Side-chain replacements in a minibinder against a Streptomyces SMI1/KNR4 family protein

A tryptophan that directly follows three consecutive glycines marks the site examined here, on an SMI1/KNR4 family protein from Streptomyces. The binder has 94 residues. All structures and effects of sequence changes are inferred from computer predictions, and none is measured.

Target sequence: MDGFELKYGFPPGDNQALLVEDGQRAVAALTDSSPVATDLVTFYRSIHEVVLADVGNGYWIDSVDGVLVMLAEYGPVHVGEDLDGLVIGSDGGGWSYVVATDGTVWRTQTATWDEHDLDLVADDLRLLLELLEHSVTRFIATGEPGFV

Starting binder: GREVRAYGYAIDPKTGKIYRGRWEASLDGDTLTITIYDRRRGKETTYDVVIDDLNSANVKRISDDILYVEDDIPDVFSDDPDDRLTVRQRIYLQ

Each step makes one replacement in the parent sequence, the best design up to that point. The starting binder has no reliably predicted position on the target.

The first step, R20V, is predicted to weaken binding. It exchanges a long, positive loop residue for a small hydrophobic one. Neither version docks with confidence, so contacts cannot explain the difference, and the arginine stays.

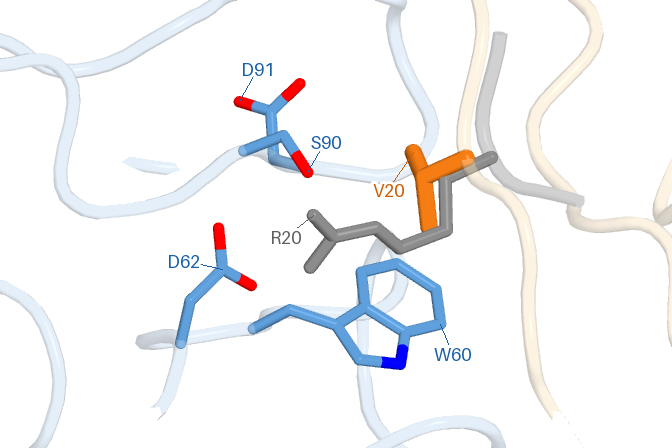
R20V near target W60, D62, S90 and D91, with the old side chain gray, the new one orange and target residues blue. These views use one predicted model apiece and draw its polar contacts as dashes; the text follows the consensus of the predictions, so the two can differ.

With I66L, predicted affinity rises sharply. The binder now takes up a defined position, with L66, in its seventh strand, grazing target F139 and G143. Such light contact hardly explains the gain, although moving the side-chain branch away from the backbone may let the strand fit better. This variant becomes the parent sequence.

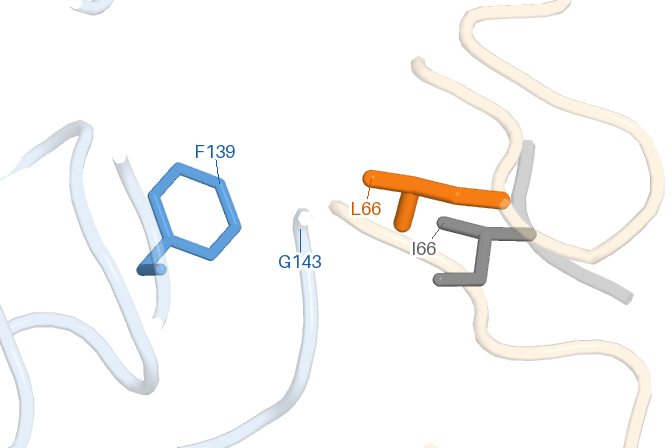
I66L beside target F139 and G143.

Y92F causes a large fall in predicted affinity. In the binder's eighth strand, Y92 hydrogen-bonds to the backbone of target G143 and rests against E144 and P145. Without the hydroxyl, the model finds no dependable docking, which suggests that this parent sequence relies on that bond. Tyrosine is retained.

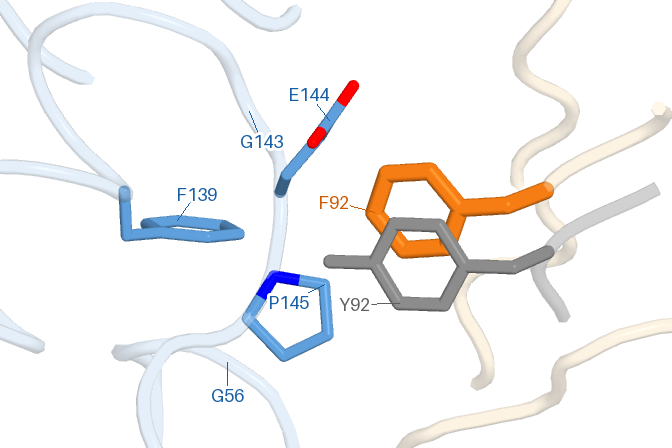
Y92F with target G56, F139, G143, E144 and P145.

Y47F is predicted to strengthen binding and is carried forward. Neither residue at this position in the fifth strand makes lasting contact with the target, so the interface offers no explanation. Any benefit is presumably indirect.

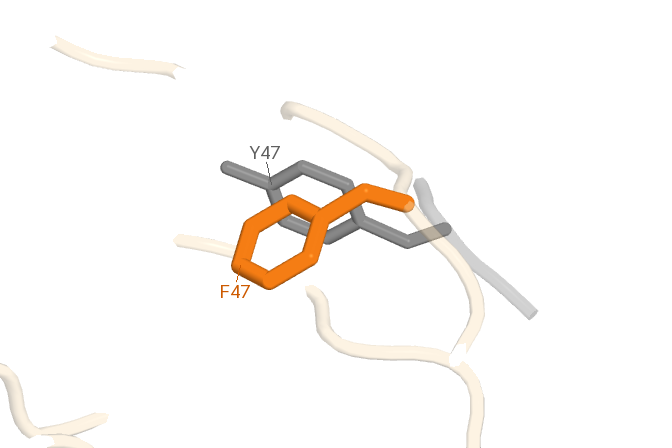
Y47F, with no target residue close enough to be drawn.

Predicted affinity falls steeply with Y9F, which is discarded. Binder Y9, in the first strand, lies against target A53, D54 and W60 and hydrogen-bonds to D54. Phenylalanine keeps the packing but cannot make the bond. Binder R88 gains a salt bridge to D54, while binder G21 loses its backbone bond to target G94, and binder Y92 loses target G143 and E144. The hydroxyl seems to help align the wider interface.

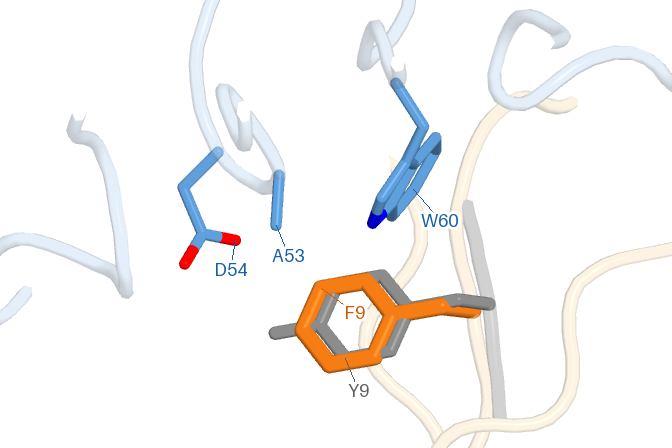
Y9F against target A53, D54 and W60.

Y7L is predicted to weaken binding greatly. The ring of binder Y7, also in the first strand, covers target N57, G92 and G93, where the glycines leave backbone accessible to a flat side chain. With leucine, the binder docks differently and this position meets target V51 instead. The branched side chain appears a poor substitute, and Y7 stays.

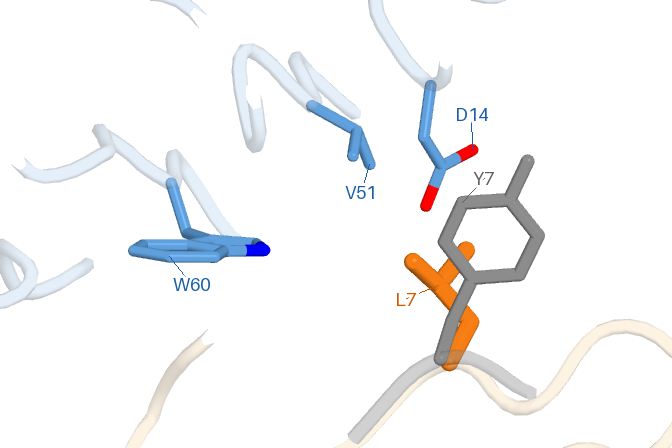
Y7L with target D14, V51 and W60, the old binder laid onto the new pose.

G21P raises predicted affinity. The binder's loop glycine forms a backbone hydrogen bond with target G94, whereas proline only brushes G93 and G94. Its neighbors, however, gain contacts: binder R22 packs against target W95, and binder W23 lies on target G93 and pairs with its backbone. Elsewhere, binder K60 and Y68 release target G9 and F10, respectively. Proline restricts the backbone and may hold the following strand in position for pairing. The replacement joins the parent sequence.

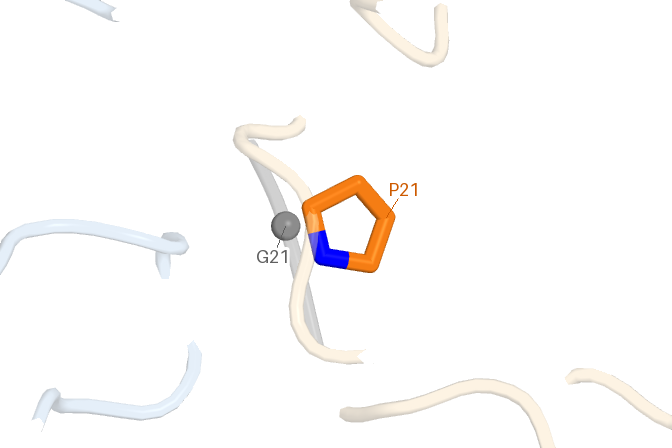
G21P, with no target residue near enough to be shown.

For Y92I, the fall in predicted affinity is large. Isoleucine keeps none of the tyrosine's contacts with target G143, E144 and P145, and binder R90 stops packing against target F139. A shorter, branched side chain probably cannot reach across this surface, and it is not adopted.

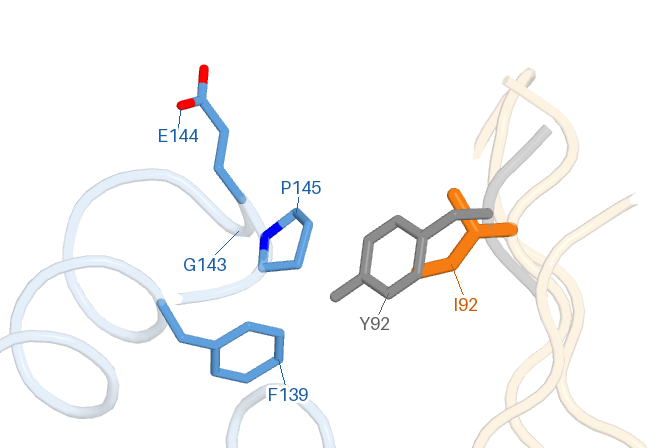
Y92I near target F139, G143, E144 and P145.

R22H leaves predicted affinity essentially unchanged. In the binder's third strand, histidine preserves the arginine's packing against target W95, and adds contact with A111 and a hydrogen bond to the G93 backbone. Both side chains have flat groups suited to a tryptophan, which may be why they are interchangeable. The parent sequence keeps arginine.

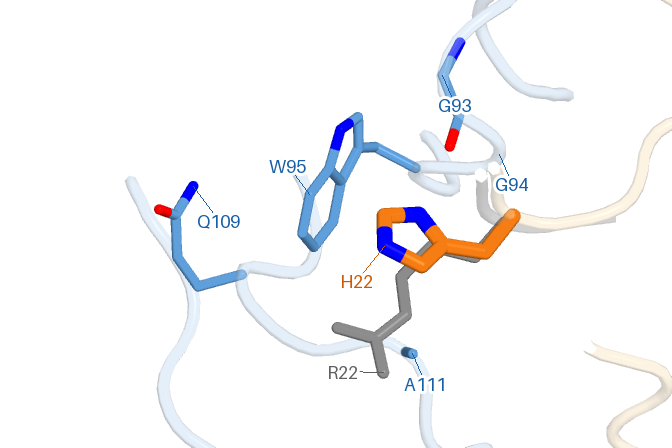
R22H with target G93, G94, W95, Q109 and A111.

Y7W is predicted to weaken binding substantially and is set aside. Tryptophan still covers target N57, G92 and G93 and also reaches P145, but binder Y92 loses its bond to target G143 and its packing against E144. The larger ring may crowd that part of the interface, so an aromatic side chain alone is not enough.

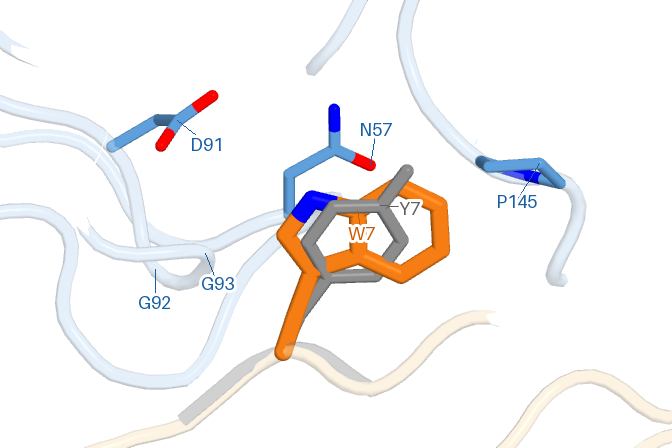
Y7W with target N57, D91, G92, G93 and P145.

Y9L lowers predicted affinity by a wide margin. Leucine retains contact with target W60 but gives up A53 and D54, including the hydrogen bond. Binder R22 gains target A111, while binder R90 loses target F139 and binder Y92 loses target G143 and E144. As with phenylalanine, the missing bond to D54 is a plausible cause, and Y9 remains.

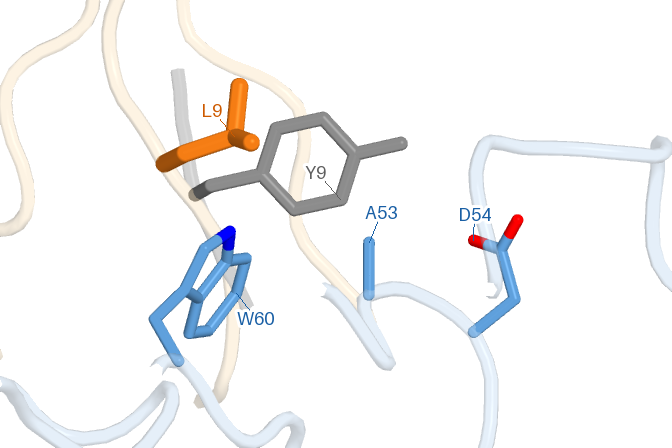
Y9L beside target A53, D54 and W60.

With R90E, predicted affinity falls heavily. From the eighth strand, binder R90 forms a salt bridge with target D54, hydrogen-bonds to the backbone of A53 and G56, and packs against D54 and F139. Glutamate cannot donate those bonds and would be repelled by D54, which likely explains why the variant has no reliable docking. Arginine is kept.

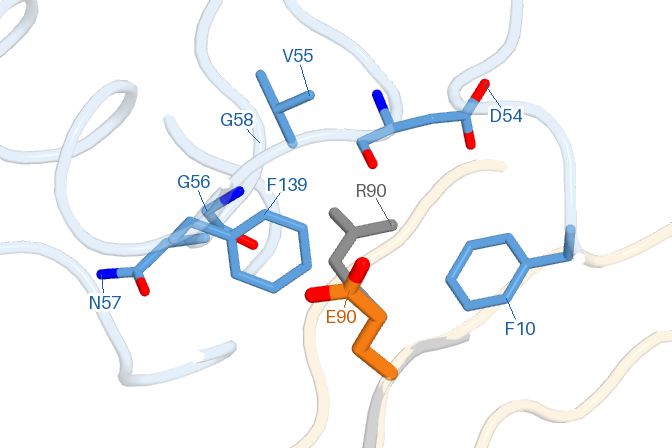
R90E laid onto the earlier design's pose, with target F10, D54, V55, G56, N57, G58 and F139.

A6K is predicted to weaken binding considerably and is dropped. Both alanine and lysine at this first-strand position only skim target G92 and G93. Binder R90 gains a bond to the target D54 backbone, but binder R22 leaves target W95, and binder W23 loses its packing and backbone pairing with target G93. The longer side chain may disturb the fit of the adjacent strand.

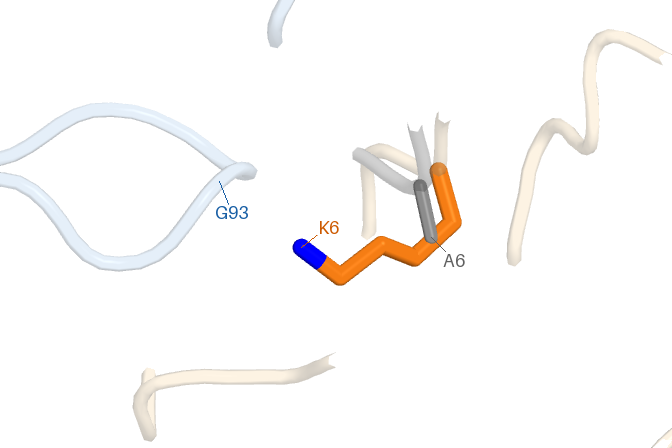
A6K near target G93.

P21K brings a steep fall in predicted affinity. Proline lightly touches target G93 and G94, and lysine only G94. The larger changes are next door, where binder R22 loses target W95 and binder W23 loses its hydrogen bonds to the backbone of target G92 and G93. This supports the inference that proline acts through loop shape, and it stays.

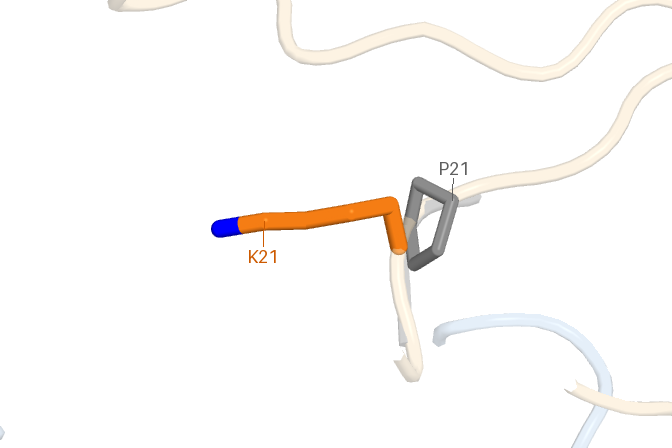
P21K, with no target residue within drawing range.

G8T is predicted to weaken binding severely. Binder G8, in the first strand, makes a backbone-to-backbone hydrogen bond with target G92, and with threonine the complex can no longer be placed confidently. The close approach of the two backbones probably leaves no room for a branched side chain, so glycine is retained.

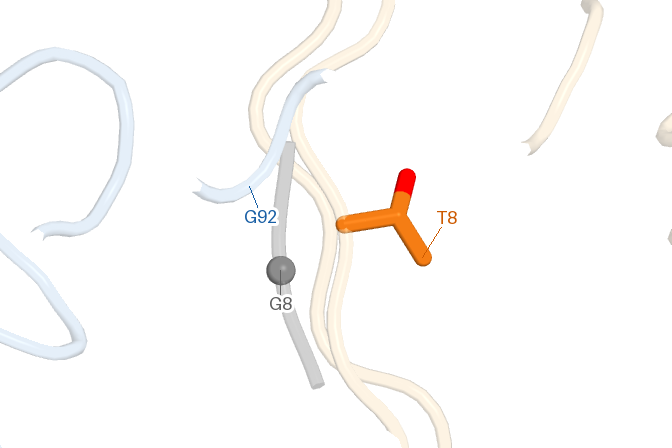
G8T next to target G92.

Predicted affinity falls far with Y7D, which is also left out. Tyrosine's packing against target N57, G92 and G93 gives way to an uncertain docking. Aspartate is short and charged and offers no broad face. Taken with leucine and tryptophan, the result suggests that this patch favors a ring of about tyrosine's size.

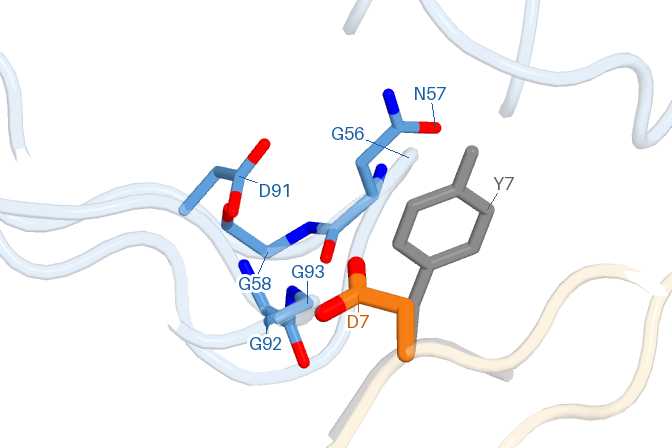
Y7D laid onto the earlier design's pose, with target G56, N57, G58, D91, G92 and G93.

Y92F, made in the present parent sequence, is predicted to strengthen binding and is adopted. Phenylalanine gives up the bond to target G143, keeps E144 and P145, and adds packing against F139, which binder L66 now also packs against. The same replacement was strongly unfavorable before Y47F and G21P were present. One or both may stabilize the docking enough to make the hydroxyl dispensable, letting the ring join a hydrophobic cluster.

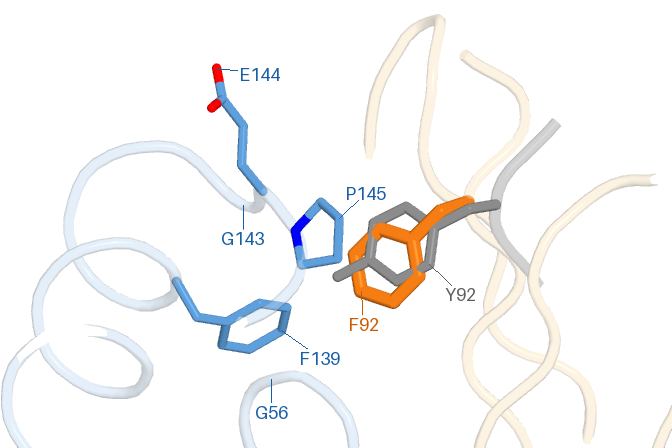
Y92F among target G56, F139, G143, E144 and P145.

The best design overall carries G21P, Y47F, I66L and Y92F. Its predicted affinity is far above that of the starting binder, and its interface is modelled with confidence.

Final binder: GREVRAYGYAIDPKTGKIYRPRWEASLDGDTLTITIYDRRRGKETTFDVVIDDLNSANVKRISDDLLYVEDDIPDVFSDDPDDRLTVRQRIFLQ

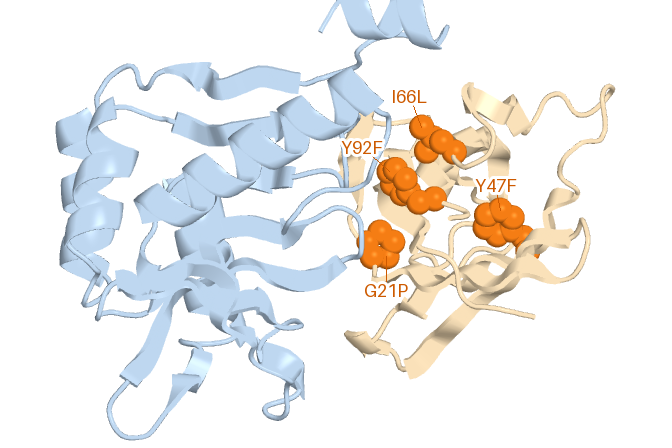
The whole final complex, with the target pale blue, the binder pale orange and side chains that differ from the start as orange spheres.

The predictions favor a binder that meets the target's glycine loop backbone to backbone, through binder G8 at target G92 and binder W23 at target G93. Around this pairing, the binder does best with a small residue at 6, tyrosine at 7, glycine at 8 and proline at 21, while arginine or histidine at 22 suits target W95. Target D54 calls for hydrogen-bond donors and positive charge, supplied by binder Y9 and R90. Target F139, E144 and P145 favor a ring at binder position 92, with L66 alongside on F139; whether that ring needs a hydroxyl depends on the rest of the sequence.

At the edges, binder R20 packs against target W60, forms a salt bridge with D62 and hydrogen-bonds to S90. Binder R39 at target Q109 and W113, and binder R5 at target P145, complete the modelled interface but are untested. The predictions disfavor valine at binder position 20, bulk at 6 or 8, a flexible residue at 21, negative charge facing target D54, isoleucine at 66 or 92, and every substitute tried for binder Y7 and Y9.